# Tuning a nanobody against a DUF4031 protein

Our target was a DUF4031 domain-containing protein from Actinomycetes: MAVLIDPPSWPGPGGLLWSHLVSDGCYEELHEFARRLGVPERAFDRDHYDVPETVYGRAVLLGAEPVSSRELVRRLRAAGLRRPKFRSPAGQPPRFPAGRPPRSSGG

Our starting binder was this nanobody: QVQLQESGGGLVQAGGSLRLSCAASGNIISRLVVGWYRQAPGKEREFVAGIERTVTNYADSVKGRFTISRDNAKNTVYLQMNSLKPEDTAVYYCAAVYPNGSNIYWGQGTQVTVSS

This is the structural model for those sequences.
């Protein structure tokens, strides 16, 4: 079981690059980690949290495993935790909302 | 620009204890997120414990045995390792980051060897 984070690469609010934070164990593990990290529960989107680059180093030092975005999705799927917003055609990249991190997250 | 120095490693019998220390350059440990990683021979580096202010997290394999703590007056983070097992044998690395930074500073590592 691990919490995973990909590199901050998605442009989003605040002129920042954003990462996805997931668990390959269970959603409870992910929620607990996000709470320790200070990420609000409203930033959760079905199967992941969106986190800005300003959180990335803290996440890694508090236990998030840095992986590529492709590896992040692969492990999320293998754990049976992937929850896409809509039925995806086979072989398509995951539907993390590019450029739409939670804008209402107050920090 | 943050320099970290680990100390306190060594050889210990299974069931024993060690305390590792991580000292930071300057008087800045209170402003950093600090963690311990370890790397056993032939394995990837893995998370052990992390601390930011009062928030701590531990790898499942060390929960209940290891305790991370910070002493701001000594500008040092500690890893108290109790009930050591041969599986804890590794090089232990201190790491740190500023809370809003993505650049992680790593120490040189200190060897811990647990004999059966």
């Amino acid at each position: 079981m691990a919490v995973l984070i990909d590199p901050p690469s998605w442009p989003g609010p605040g002129g920042l690059l954003w990462s996805h934070l997931v668990s390959d164990g269970c959603y409870e593990e992910l929620h607990e980690f996000a709470r320790r990290l200070g990420v609000p529960e409203r930033a959760f989107d079905r199967d992941h949290y969106d986190v800005p680059e300003t959180v990335y180093g803290r996440a890694v030092l508090l236990g998030a495993e840095p992986v590529s975005s492709r590896e992040l999705v692969r492990r999320l799927r293998a754990a049976g935790l992937r929850r896409p917003k809509f039925r995806s055609p086979a072989g398509q990249p995951p539907r993390f909302p590019a450029g739409r991190p939670p804008r209402s997250s107050g920090g | 620009q943050v320099q970290l120095q680990e100390s306190g490693g060594g050889l210990v019998q299974a069931g024993g204890s060690l305390r590792l220390s991580c000292a930071a350059s300057g008087n800045i440990i209170s402003r950093l997120v600090v963690g311990w990683y370890r790397q056993a021979p032939g394995k990837e580096r893995e998370f052990v414990a992390g601390i930011e202010r009062t928030v701590t997290n531990y790898a499942d394999s060390v929960k209940g045995r290891f305790t991370i703590s910070r002493d701001n007056a000594k500008n040092t983070v500690y890893l108290q390792m109790n009930s050591l097992k041969p599986e804890d044998t590794a090089v232990y690395y201190c790491a740190a980051v500023y809370p809003n930074g993505s650049n992680i500073y790593w120490g040189q590592g200190t060897q811990v060897t647990v004999s059966s």

Let's begin with the site, numbering each chain sequentially rather than by an antibody scheme. It centred on a helical stretch of the target, E53 to L62, with the following loop and nearby R36. The target's V60, L61 and L62 formed a hydrophobic patch, covered by the binder's V33, F47, A95, V97 and I104. Around it, binder E52 made a salt bridge with target R58, while binder Y37 and N57 supplied hydrogen bonds.

All structures and shifts in binding here were computed, and none was checked by measurement.

## Round 1

G to L at position 35, with I to V at position 104: a far worse binder, by prediction. In the parent sequence, our best design so far, G35 in CDR1 grazed target L61, and I104 in CDR3 rested against target V60 and L61. The variant could not be placed reliably. Leucine may have crowded the interface, or the shorter valine may have covered less of the patch, but we could not separate the two.

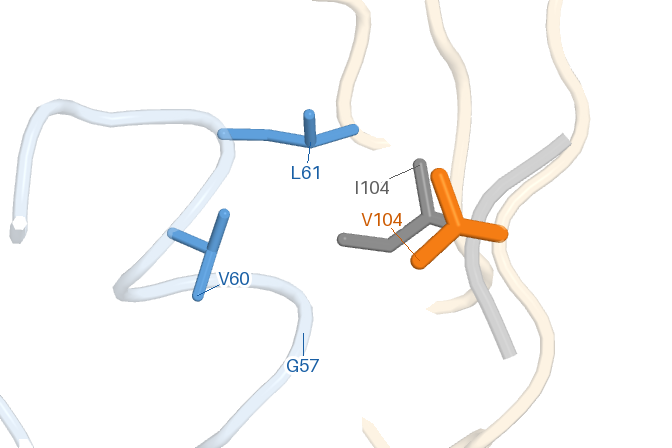
I to V at position 104 is overlaid on the earlier pose, with the old side chain gray, the new one orange, and target G57, V60 and L61 blue. Each close-up shows one of several predicted models, with close polar atoms joined by dashes; only those that persist from model to model count as bonds in the text.

## Round 2

Provided the change from I to E at position 104 was present, the binder's hold was predicted to loosen sharply. No dependable pose emerged. Isoleucine had offered target V60 and L61 a hydrocarbon surface, so the likely problem was a charge drawn out of water with no partner to compensate.

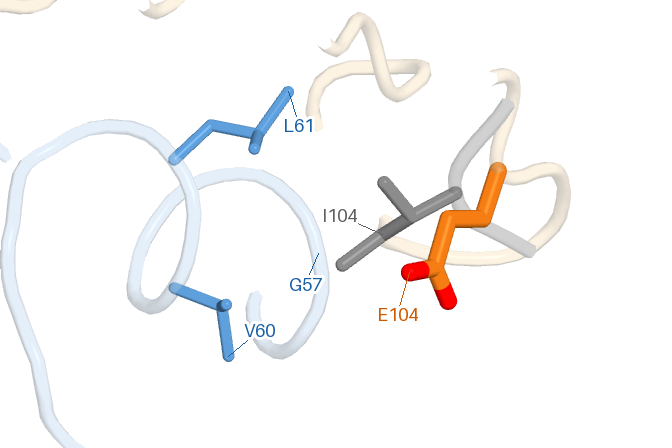
I to E at position 104 is overlaid on the earlier pose, beside target G57, V60 and L61.

## Round 3

Given V to Y at position 97, the model expected greatly diminished binding. This CDR3 valine had sat against target G57 and L61, and with tyrosine the binder found no convincing position. A glycine lets a partner come very close to a helix, which probably left too little room for an aromatic ring.

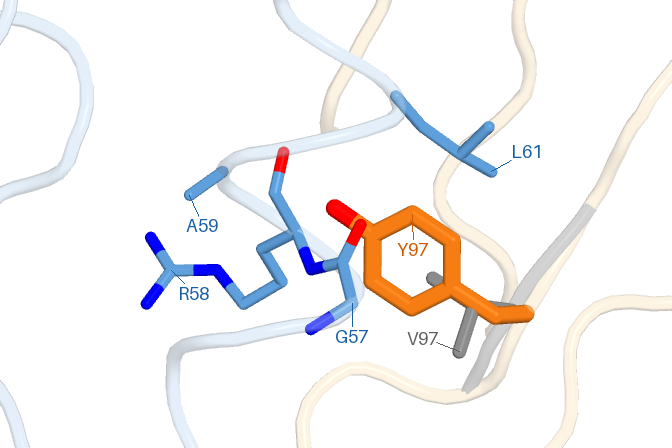
V to Y at position 97 is overlaid on the earlier pose, near target G57, R58 and L61.

## Round 4

I to R at position 51, with V to E at position 97: a much poorer predicted binder. I51 in CDR2 had only brushed target L62, whereas V97 had lain against target G57 and L61. The new pose was uncertain. Glutamate may have been ill suited to that nonpolar contact, and arginine may have disturbed the nanobody's own packing.

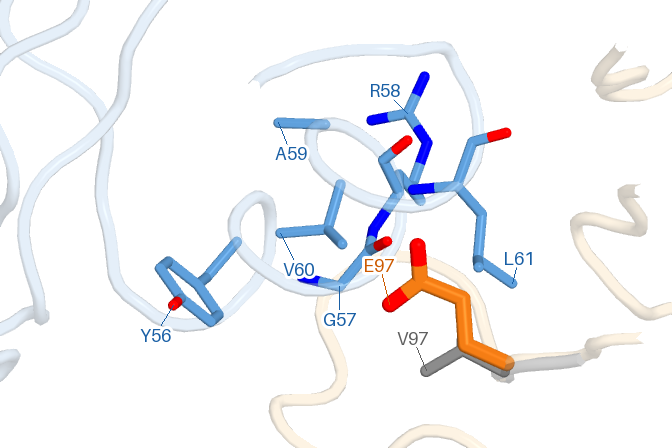
V to E at position 97 is overlaid on the earlier pose, facing target Y56 through L61.

## Round 5

With V to W at position 33, the binder's grip was expected to weaken greatly. In CDR1, valine had fitted against target R58 and L62. Tryptophan is hydrophobic too, but much larger, and the lack of a reliable pose suggested that it did not fit. The starting design remained our parent sequence.

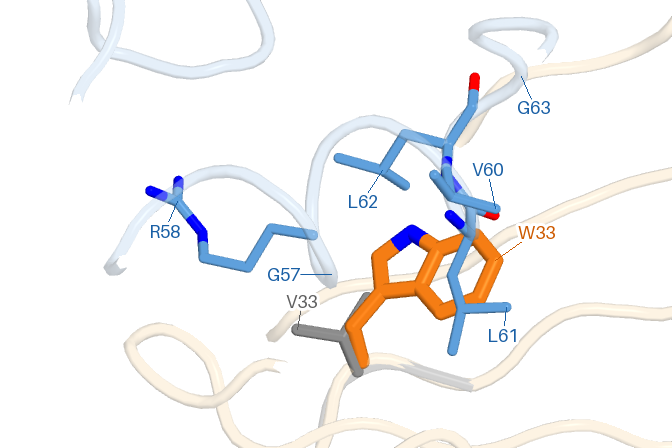
V to W at position 33 is overlaid on the earlier pose, near target R58, L61 and L62.

## Round 6

Given G to S at position 101, the model expected improved binding. Glycine had skimmed target T54, G57 and R58, while serine made a hydrogen bond with target G57. Notice that this bond ran from backbone to backbone. Serine is less flexible than glycine, so it may have helped by settling CDR3 into a suitable shape. We carried S101 forward in the parent sequence.

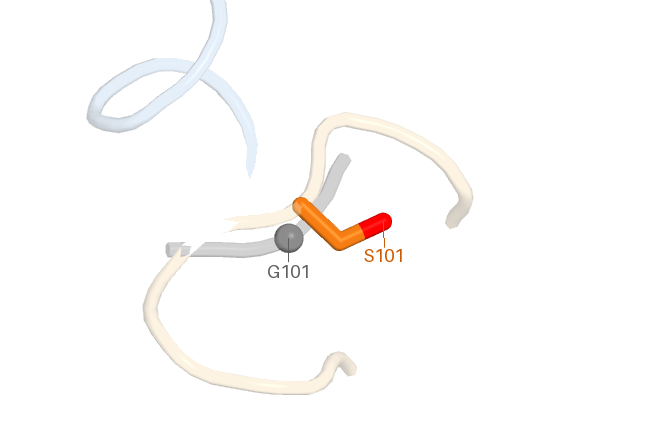
G to S at position 101 is shown with no target residue near enough to draw.

## Round 7

S to T at position 102: a worse binder in the prediction. Serine had leaned on target Y56, and threonine reached target E53 as well. Elsewhere, binder N57 settled against target R36, and binder E44 came near the similarly charged target E65. Added contact therefore brought no predicted gain. Perhaps the branched side chain strained the loop, though the contacts did not establish a cause.

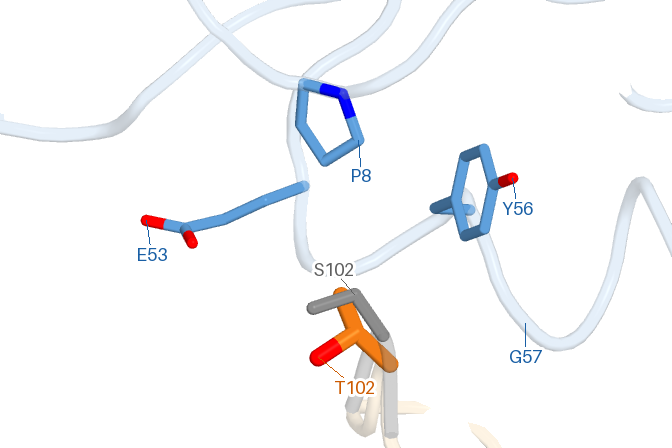
S to T at position 102 is shown with target P8, E53, Y56 and G57.

## Round 8

Provided the change from P to Q at position 99 was present, the binder's hold was predicted to stay about the same. Proline had made glancing contact with target T54 and R58, and glutamine did so with R58 alone. Neither seemed to contribute much to the interface, and the parent sequence kept proline.

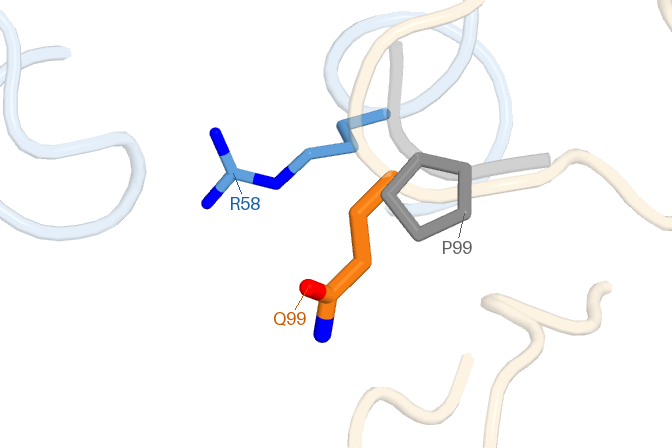
P to Q at position 99 is shown with target R58.

## Round 9

Given A to V at position 95 and S to L at position 102, the model expected much weaker binding. In the parent sequence, A95 lightly touched target L61 and S102 lay against target Y56. The variant had no trustworthy pose. Both changes added bulk close to the helix, so crowding at either could have been responsible.

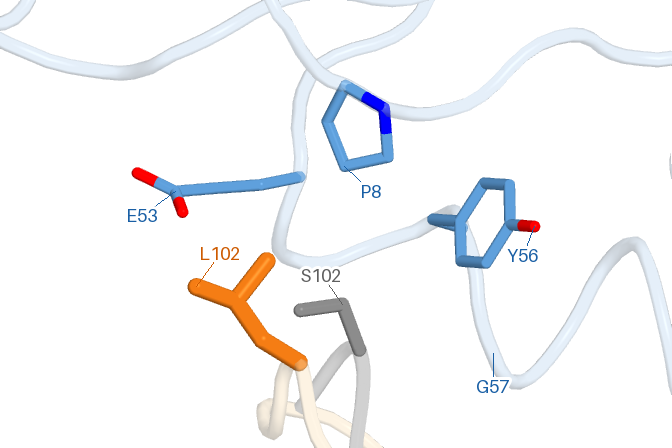
S to L at position 102 is shown with target P8, E53, Y56 and G57.

## Round 10

G to Y at position 50, with I to M at position 51: a far worse binder, as modelled. G50 had grazed target L61 and L62, and I51 just L62. Now the pose shifted. Tyrosine lay against target R58 and hydrogen-bonded to the backbone of target R36 and L37, while methionine made no consistent contact.

Binder Y37 moved its hydrogen bonding from the backbone of target V60 to that of L61 and L62, and binder V33 lost target L62. The ring plausibly gained its contacts by displacing the binder from a better arrangement, although it was never tried alone.

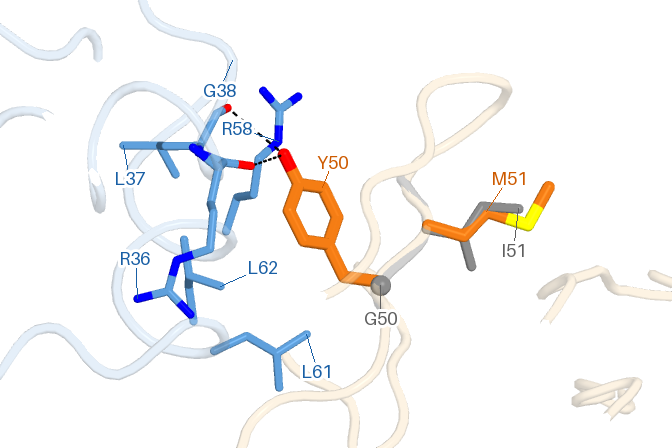
G to Y at position 50 and I to M at position 51 are shown with the old binder overlaid on the new pose, near target R36, L37, R58, L61 and L62.

## Round 11

With G to A at position 50 and N to T at position 100, the binder's hold was predicted to loosen greatly. Alanine pressed against target L62, which glycine had only brushed, while position 100 stayed in faint contact with target T54. These contacts offered no clear explanation. Even a methyl group may have been too much at position 50, but threonine could also have altered CDR3.

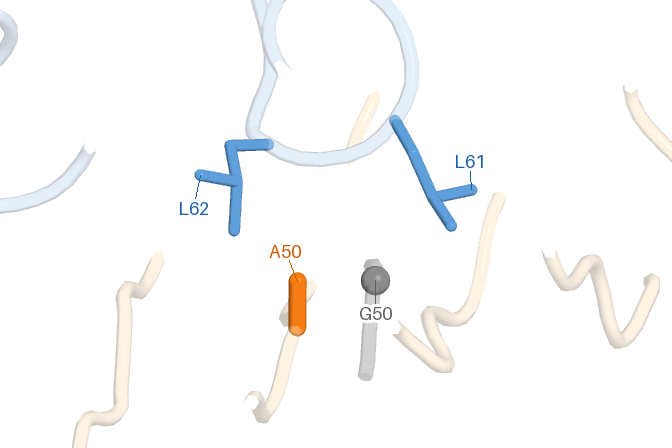
G to A at position 50 is shown with target L61 and L62.

## Round 12

Given G to D at position 50, the model expected severely diminished binding. Where glycine had left space beside target L61 and L62, aspartate introduced both bulk and charge, and no reliable pose remained. This change stood alone, and together with the tyrosine and alanine variants it suggested that the position was best left without a side chain.

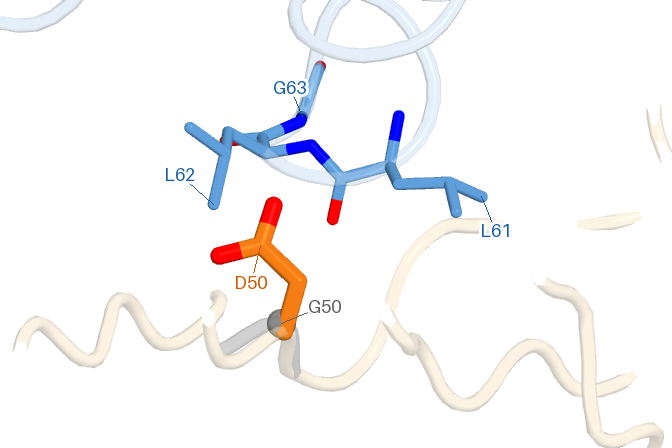
G to D at position 50 is overlaid on the earlier pose, beside target L61, L62 and G63.

## Round 13

E to D at position 52, with N to D at position 100: a better predicted binder. D52 kept the salt bridge to target R58 but rested against target L62, whereas glutamate had lain along R58 itself. Binder V55 and N57 gained contact with target R36, although binder V33 lost target L62 and binder E44 approached target E65. D100, like asparagine, hardly met target T54.

The shorter acid may have drawn CDR2 closer, or the added negative charge may have suited the neighbourhood of target R58. Neither change was isolated, and both entered the parent sequence.

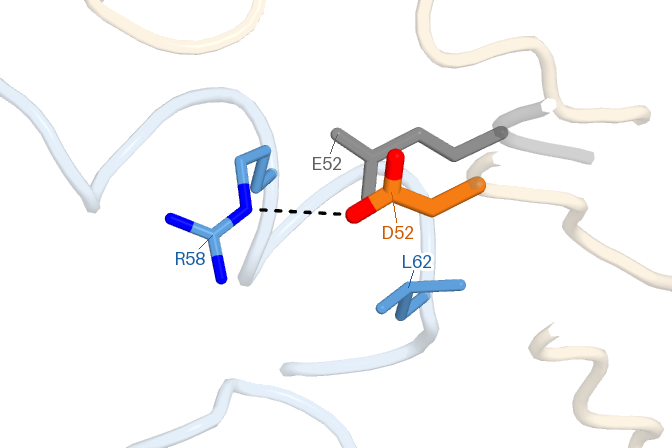
E to D at position 52 is shown with target R58 and L62.

## Round 14

Provided the change from S to G at position 102 was present, the binder's hold was expected to loosen. Glycine gave up serine's contact with target Y56 and merely skimmed target E53 and G57. Binder S101 also lost its backbone bond to target G57, and binder V33 lost target L61. Since threonine had fared worse too, serine seemed to offer enough support for the loop without excess bulk.

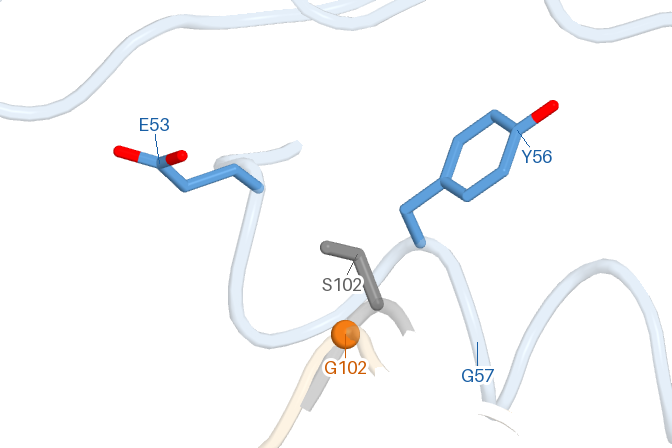
S to G at position 102 is shown with target E53, Y56 and G57.

## Round 15

Given V to A at position 97, the model expected essentially unaltered binding. Alanine kept valine's contact with target G57 but lost target L61, as did binder A95. Meanwhile, binder S102 gained target E53, binder I104 gained target Y56, and binder E44 moved away from target E65. These gains and losses may have cancelled. The position apparently tolerated shrinking much better than enlargement, and the parent sequence retained valine.

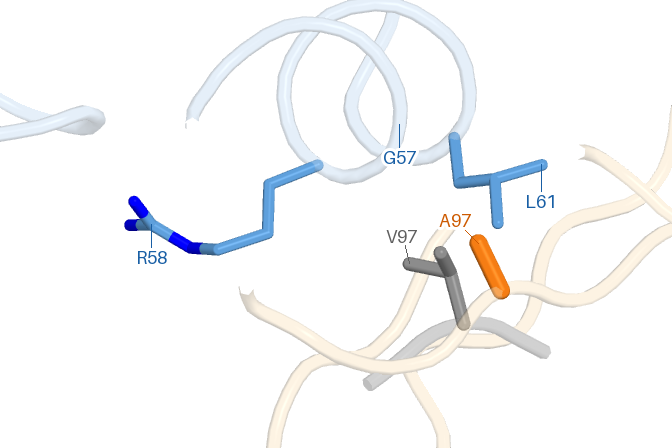
V to A at position 97 is shown with target G57, R58 and L61.

## Round 16

G to D at position 35, with S to A at position 102: a far worse binder, by computation. G35 had lightly met target L61, and S102 had rested on target Y56. The variant could not be positioned with confidence. Aspartate may have forced a charge against the hydrophobic patch, while alanine removed a possibly useful hydroxyl, and their shares remained unknown.

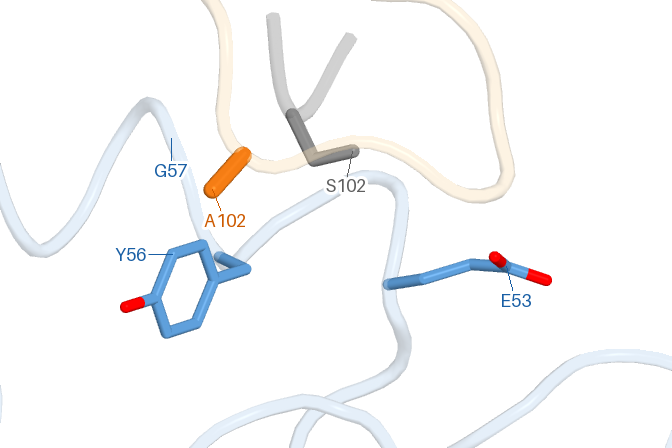
S to A at position 102 is shown with target E53, Y56 and G57.

## What this target wanted

The best design came from round 13 and combined E to D at position 52, N to D at position 100 and G to S at position 101. It had a confidently modelled interface and was predicted to bind far better than the start.

Here was its sequence: QVQLQESGGGLVQAGGSLRLSCAASGNIISRLVVGWYRQAPGKEREFVAGIDRTVTNYADSVKGRFTISRDNAKNTVYLQMNSLKPEDTAVYYCAAVYPDSSNIYWGQGTQVTVSS

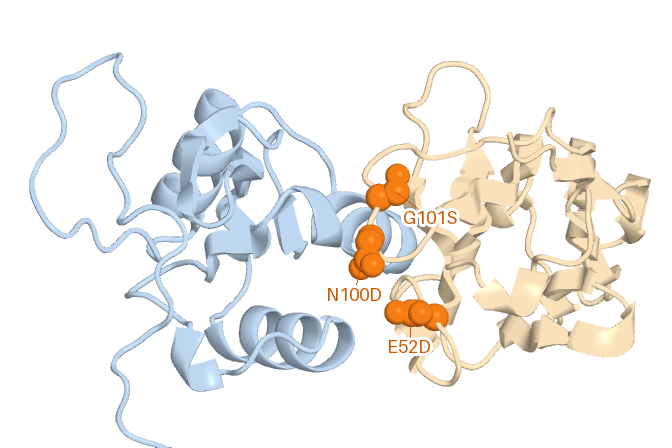
The final complex is shown with the target pale blue, the binder pale orange, and the side chains that differ from the start as orange spheres.

So what should we take away? The predictions favored a close, nonpolar cover over target V60, L61 and L62, supplied by binder V33, F47, A95, V97 and I104, with alanine also acceptable at 97. Around that cover, they favored an acid at binder position 52 to pair with target R58, and hydrogen bonds from binder Y37 and N57 to the target backbone. Binder V55, T56 and N57 engaged target R36. In CDR3, the preferred design used small serines, S101 bonding through its backbone to target G57 and S102 resting on target Y56.

The predictions also favored keeping glycine at binder position 50 and, less certainly, at 35, which was never changed alone. They argued against large rings at 33 and 97, a negative charge at 104, and either threonine or glycine at 102. Overall, they favored compact side chains against the helix, with charge placed where the target offered a partner.